A binder at this site has to cover a nonpolar patch, spread over a loop and a helix, while accommodating the charges around it. The patch offers an aromatic ring, a glycine and several aliphatic side chains, with acidic residues and lysines nearby. It belongs to a methylated-DNA-[protein]-cysteine S-methyltransferase DNA binding domain-containing protein from Candidatus Roizmanbacteria.

Target sequence: MKNEKEVEKQLLKLLEHIPKGKVTTYKILAEELNINNARFVGKMLHKNERPDMFPCHRVVRSDGSIAEGYAFGGRAAQIVLLKKEGVPFKASRVDISKALCILKHY

Starting minibinder, 87 residues: MSVKEQMYKYFEEFKEAEKSGENAKEKMIKVGEKMLDYLMKQDSKTRKKVSKGHAEIQLKLLDGDLDKKELKEIVKEMEELLEKEFN

Computed backbone of the complex, before any changes:
Amino acid sequence: MKNEKEVEKQLLKLLEHIPKGKVTTYKILAEELNINNARFVGKMLHKNERPDMFPCHRVVRSDGSIAEGYAFGGRAAQIVLLKKEGVPFKASRVDISKALCILKHY
Amino acid sequence: MSVKEQMYKYFEEFKEAEKSGENAKEKMIKVGEKMLDYLMKQDSKTRKKVSKGHAEIQLKLLDGDLDKKELKEIVKEMEELLEKEFN
Repeated sequence: MKNEKEVEKQLLKLLEHIPKGKVTTYKILAEELNINNARFVGKMLHKNERPDMFPCHRVVRSDGSIAEGYAFGGRAAQIVLLKKEGVPFKASRVDISKALCILKHY
Repeated sequence: MSVKEQMYKYFEEFKEAEKSGENAKEKMIKVGEKMLDYLMKQDSKTRKKVSKGHAEIQLKLLDGDLDKKELKEIVKEMEELLEKEFN
């Protein structure tokens, strides 16, 4: 079983690689961290004390929907931040086909 | 300058934007963006506590075709939000 503190450090490193205008998903982050619970990724993101350094607002659901619980102002704040960064939307959802960031662990 | 003083200065800009008539909504959006950007630079507790209300107002401005009455109502909402946050 992986050390939660170590997994949290790895998560923050992955977040640093998501550029403005792009997003990733809870599912992809869980896969990159070798954990089987995307919900646990969400719990770890809630602990983020430096959203200016580690852009947790760039993490969305696989269908492009925005979770309710973004720690720094909820769904509305996350949507506003993503729109400001130029992330494309289809109605209320991020357009994943255009916005997805390819994460590679090396 | 305190967070309260700065936010009330932005609120004066927000009110002026609403009263500008032409392009009022677009000007209000720009001021609201300044307010959120400023709040997001504050300490973690401030960011978590106060950003939701401002983000909700900003989203209303971004999503709707708003008439002049509705823009005035949004100014009132911002005033009430600031009073709740700082008084």

All structures here are modelled, and every effect on binding is a computed judgment of the interface, not a measurement.

The binder starts with two helices on the target. From helix 2, Met40 lies against the target's Phe72, while Glu33 and Asp37 meet target Lys84. Helix 3 runs from the target's Glu49, past Phe72 and Gly73, to Ala76, Ala77 and Val80. Each trial mutates the parent, meaning the best design so far.

## Trial 1: Positions 40, 52 and 59

Mutating methionine 40 to leucine, lysine 52 to isoleucine and leucine 59 to alanine is predicted to diminish binding greatly. In the parent, Met40 rests on target Phe72, Lys52 on target Gly73, and Leu59 on target Ala76 and Val80. The variant cannot be placed reliably, so its contacts are unknown. Lost nonpolar coverage at 59 or awkward branching at 40 or 52 could each contribute.

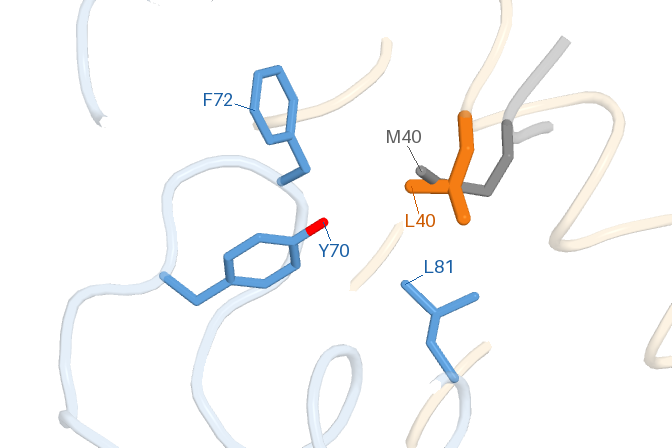
Methionine 40 to leucine, with the old side chain in gray, the new one in orange, and target Tyr70, Phe72 and Leu81 in blue. Dashes in these pictures mark polar contacts in a single prediction; only those that persist from model to model count as bonds in the text.

## Trial 2: Position 62

Leucine 62 to arginine scores below the parent. This helix 3 leucine only grazes target Val80, and the variant has no dependable binding mode. A positive charge may be unwelcome so near the target's Lys83 and Lys84.

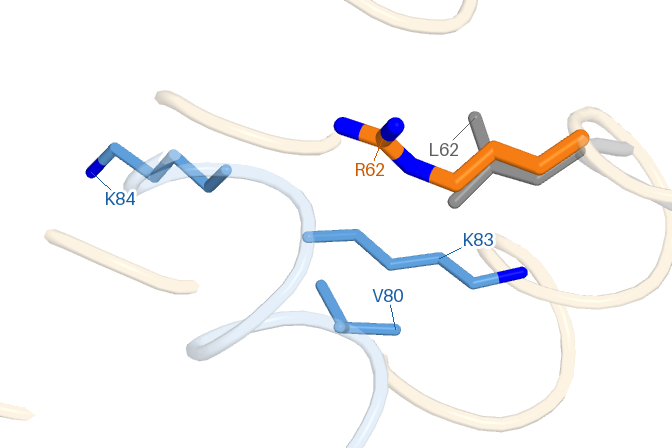
Leucine 62 to arginine, beside target Val80, Lys83 and Lys84.

## Trial 3: Position 33

Changing glutamate 33 to isoleucine gives a poorer predicted binder. The glutamate lies against target Lys84, where its negative charge plausibly complements the lysine. Isoleucine cannot offer that attraction, although the modelled complex is too uncertain to show what it does instead.

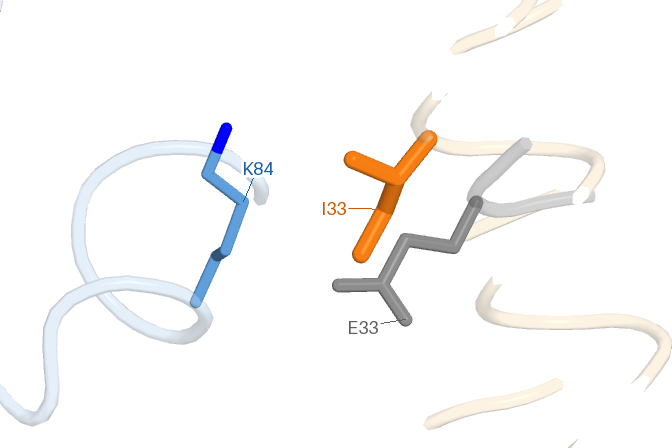
Glutamate 33 to isoleucine, with target Lys84.

## Trial 4: Position 56

With glutamate 56 to methionine, the design is predicted to bind more weakly. Glu56, on helix 3, makes only glancing contact with target Ala76, and the variant's placement is unresolved. The contacts do not explain this loss.

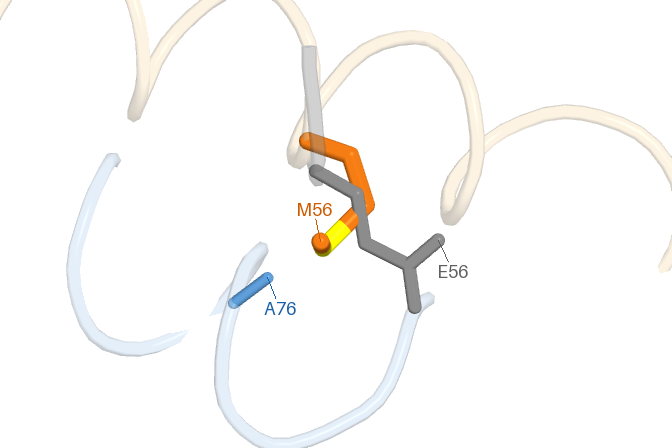
Glutamate 56 to methionine, near target Ala76.

## Trial 5: Position 55

Alanine 55 to proline scores far below the parent. The alanine sits where helix 3 meets the target's Ala76 and Ala77, and no trustworthy complex emerges after the mutation. Proline lacks the amide hydrogen needed for helical hydrogen bonding, so it probably distorts a closely fitted stretch.

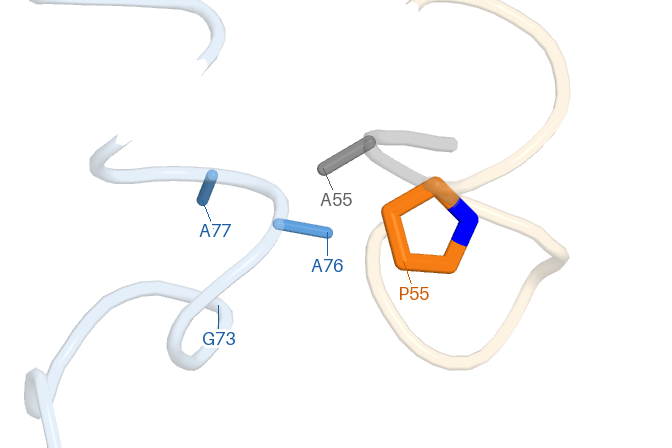
Alanine 55 to proline, laid onto the parent's pose, with target Gly73, Ala76 and Ala77.

## Trial 6: Positions 52, 58 and 65

Together, lysine 52 to glutamate, glutamine 58 to phenylalanine and aspartate 65 to asparagine are predicted to diminish binding. The parent's Lys52 touches target Gly73 and its Gln58 touches target Val80, while Asp65 sits in a loop with no lasting contact. The charge reversal at 52 and the bulky ring at 58 are the likelier causes, but the variant docks ambiguously and neither is tested alone.

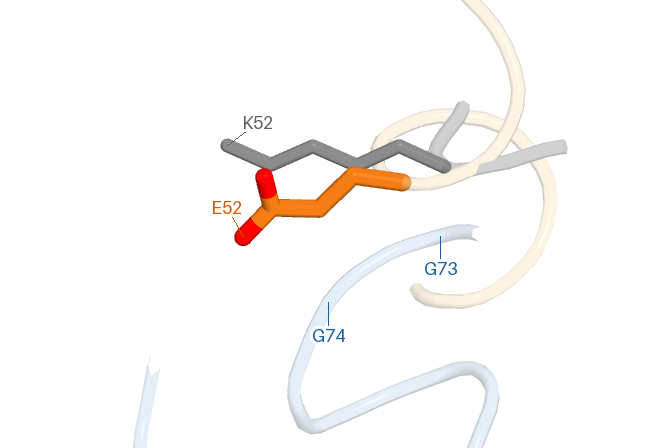
Lysine 52 to glutamate, next to target Gly73 and Gly74.

## Trial 7: Position 47

Arginine 47 to proline scores about level with the parent, and is not carried forward. The arginine hydrogen-bonds to the backbone of target Glu49 and leans on target Pro51 and Phe72, whereas proline keeps no steady contact. Binder Ser44 also loses its hydrogen bond to target Glu49, and binder Lys48 leaves target Ala71.

In exchange, the binder's Leu36 and Met40 reach target Leu81, which may offset the losses. Proline may also be easier to accommodate early in helix 3 than at position 55.

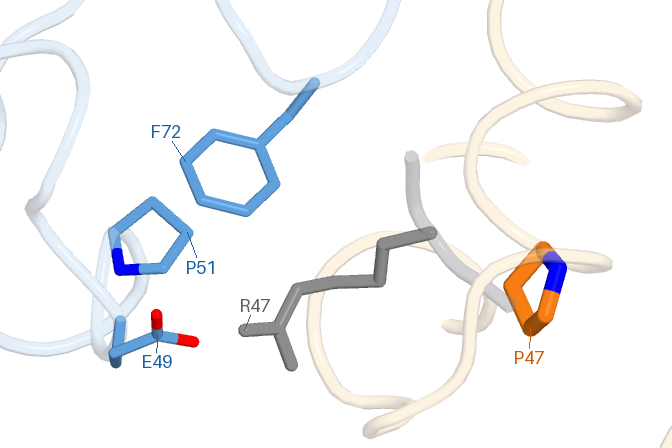
Arginine 47 to proline, with target Glu49, Pro51 and Phe72.

## Trial 8: Positions 36, 56 and 62

The combination of leucine 36 to isoleucine, glutamate 56 to glutamine and leucine 62 to valine is a poorer predicted binder. Both leucines skim target Val80 in the parent and Glu56 skims target Ala76; the new contacts cannot be read with confidence. Isoleucine and valine favor helices less than leucine does, and the charge at 56 disappears as in trial 4. Either effect could matter.

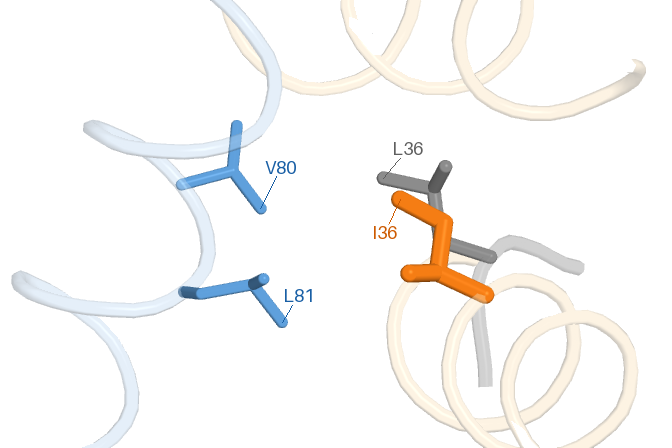
Leucine 36 to isoleucine, near target Val80 and Leu81.

## Trial 9: Position 51

Serine 51 to methionine is predicted to boost binding greatly. The serine, on helix 3, hardly reaches target Phe72 and Gly73, but methionine settles against the Phe72 ring. Its long, flexible, sulfur-containing side chain suits an aromatic surface and probably buries more of it.

Binder Met40 meanwhile shifts from target Phe72 to target Leu81. The improvement comes even though binder Ser44 loses its hydrogen bond to target Glu49 and binder Lys48 loses contact with target Ala71. This variant becomes the parent.

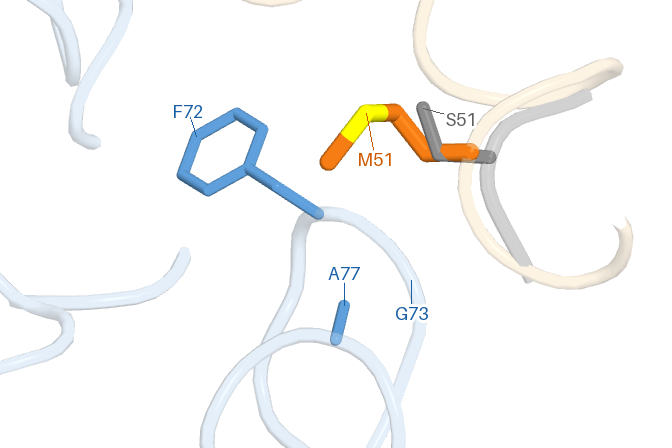
Serine 51 to methionine, with target Phe72, Gly73 and Ala77.

## Trial 10: Position 44

Serine 44 to proline leaves predicted binding essentially unchanged. In the new parent Ser44 has no persistent target contact, and proline makes none either. The position lies near the start of helix 3, where proline is generally tolerated. The parent keeps its serine.

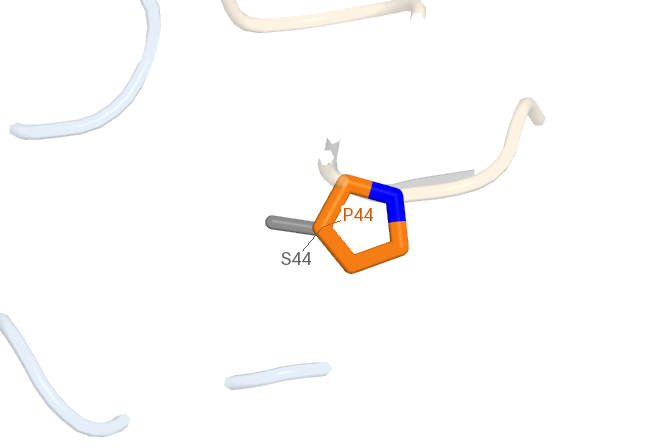
Serine 44 to proline, with no target residue close enough to draw.

## Trial 11: Positions 19, 31 and 55

A variant carrying lysine 19 to glutamate, valine 31 to leucine and alanine 55 to valine is predicted to bind much more weakly. Positions 19 and 31, on helices 1 and 2, stay off the target. Val55 retains the contacts with target Ala76 and Ala77 and adds target Val80, but binder Lys52 comes away from target Gly73. The larger side chain may prop the helices apart, although effects of the other mutations on the fold cannot be excluded.

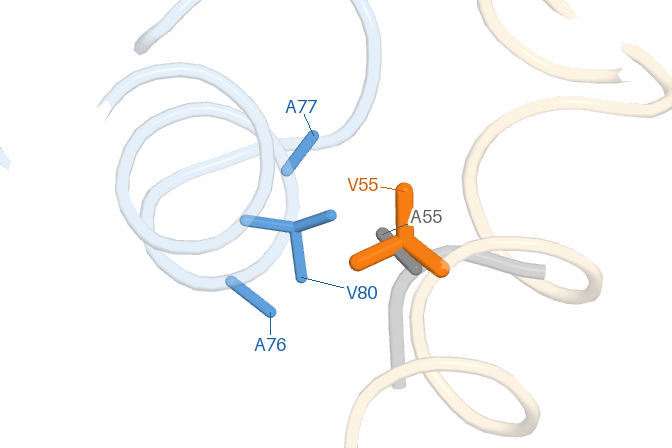
Alanine 55 to valine, with target Ala76, Ala77 and Val80.

## Trial 12: Position 36

Leucine 36 to tyrosine makes a poorer predicted binder. In this parent the leucine rests on target Val80. Tyrosine instead hydrogen-bonds to the backbone of target Phe72 and touches target Ala77. Binder Asp63 gains a salt bridge to target Lys83, while binder Met40 loses target Leu81. The new polar interactions apparently fail to repay the disturbed nonpolar packing.

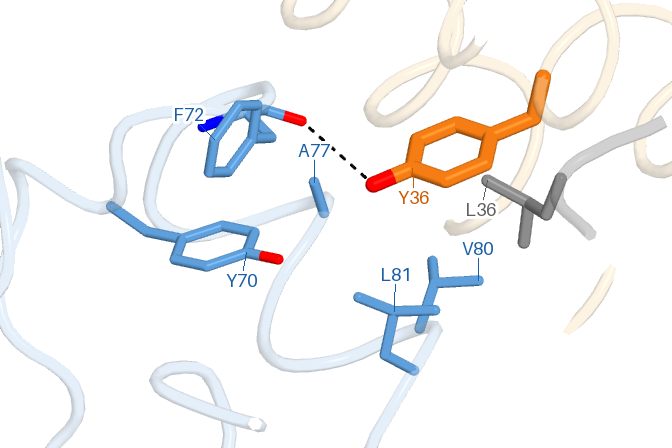
Leucine 36 to tyrosine, among target Tyr70, Phe72, Ala77, Val80 and Leu81.

## Trial 13: Positions 40, 47 and 55

With methionine 40 to serine, arginine 47 to isoleucine and alanine 55 to isoleucine, the design scores far below the parent. Beforehand, Met40 covers target Pro51 and Leu81, Arg47 lies on target Pro51 and Phe72, and Ala55 meets target Ala76 and Ala77. Afterwards no convincing arrangement is found. Serine may leave a gap at 40, and isoleucine may crowd 55, but the effects cannot be separated.

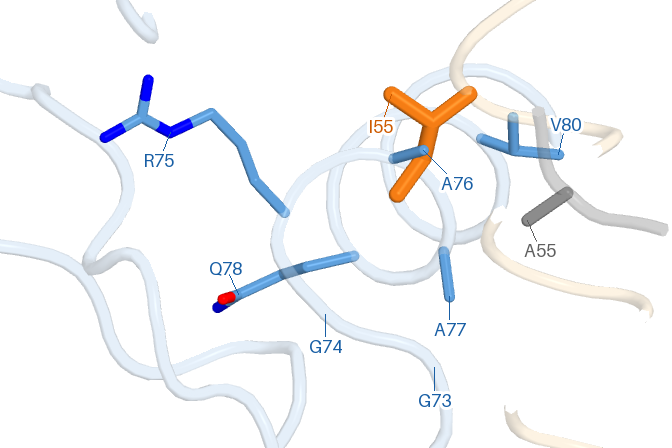
Alanine 55 to isoleucine, overlaid on the parent's pose, with target residues including Gly73, Ala76, Ala77 and Val80.

## Trial 14: Positions 23, 47 and 55

Mutating asparagine 23 to alanine, arginine 47 to aspartate and alanine 55 to valine is predicted to diminish binding sharply. Asn23 is a loop residue without a regular partner on the target, and the variant's orientation is uncertain. Valine again adds bulk facing target Ala76 and Ala77. Aspartate replaces the long arginine on target Pro51 and Phe72, and might also be repelled by target Glu49.

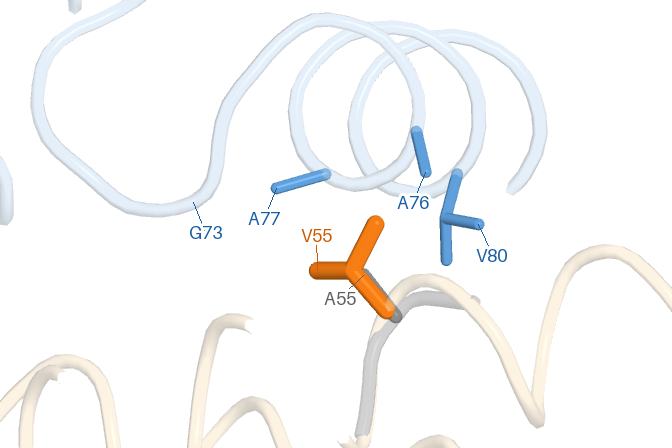
Alanine 55 to valine, superimposed on the parent's pose, with target Gly73, Ala76, Ala77 and Val80.

## Trial 15: Positions 55, 58 and 62

Alanine 55 to valine, glutamine 58 to aspartate and leucine 62 to valine yield a much poorer predicted binder. In the parent these residues line up along the target's helix, Ala55 on its Ala76 and Ala77, Gln58 on its Val80, and Leu62 just brushing its Val80 and Lys83. The variant gives no reliable contacts. Every design with valine at 55 has fared badly, which suggests crowding, though a charge beside target Val80 could also be costly.

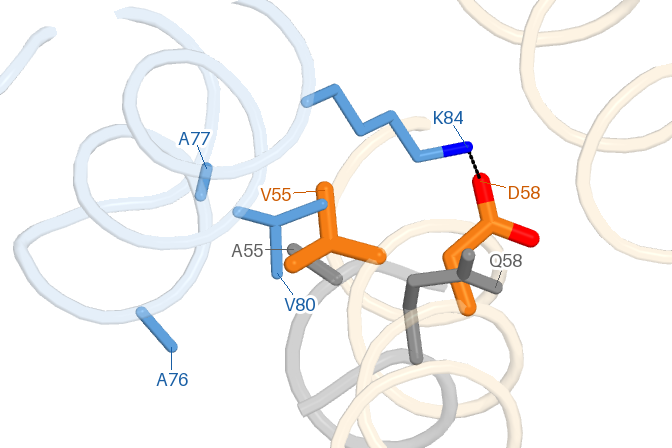
Alanine 55 to valine and glutamine 58 to aspartate, with target Ala76, Ala77, Val80 and Lys84.

## Trial 16: Positions 47, 55 and 78

A variant carrying arginine 47 to threonine, alanine 55 to glycine and methionine 78 to lysine is predicted to bind much more tightly. Thr47 keeps target Phe72 but gives up target Pro51. Gly55 only lightly touches target Ala76, Ala77 and Val80, where alanine pressed on the first two. Position 78, on helix 4, has no steady contact before or after.

Binder Ser44 regains its hydrogen bond to target Glu49 and now nestles against both that residue and target Phe72. Removing the methyl group at 55 may let helix 3 seat better, and the shorter residue at 47 may make room for Ser44. No mutation can be credited alone, and all three are kept.

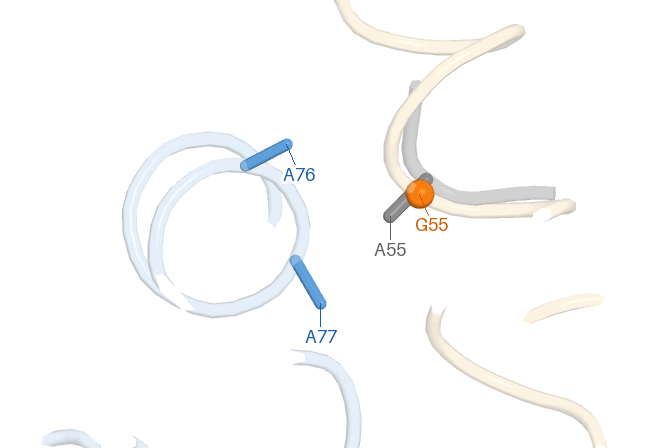
Alanine 55 to glycine, facing target Ala76 and Ala77.

## The resulting design

The best design comes from trial 16 and scores far above the start. It combines serine 51 to methionine with arginine 47 to threonine, alanine 55 to glycine and methionine 78 to lysine.

Final sequence: MSVKEQMYKYFEEFKEAEKSGENAKEKMIKVGEKMLDYLMKQDSKTTKKVMKGHGEIQLKLLDGDLDKKELKEIVKEKEELLEKEFN

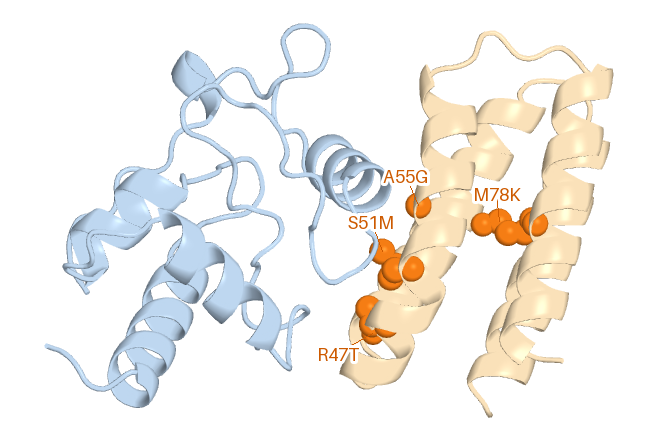
The whole final complex, with the target in pale blue, the binder in pale orange and side chains that differ from the start as orange spheres.

The predictions favor a binder that surrounds target Phe72. Methionine at binder position 51 is the clearest individual gain, and the binder's Ser44, Thr47 and Lys48 adjoin the same residue. Ser44 also hydrogen-bonds to target Glu49, and Lys48 to the backbone of target His46. Positions 44 and 47 appear adaptable, since each tolerates proline in an earlier parent.

Along the target's helix, the favored design keeps aliphatic side chains: leucines at 36, 59 and 62 around target Val80, joined by Gln58, and Met40 on target Leu81 and Pro51. Acidic residues at 33 and 37 face target Lys84, with Asp37 forming a salt bridge, and glutamate is preferred to methionine at 56.

At position 55 the predictions favor a very small residue, glycine or alanine, although the evidence on size comes from combined mutations. They argue against proline or branched side chains there, arginine at 62, tyrosine at 36, and trading the acid at 33 for isoleucine.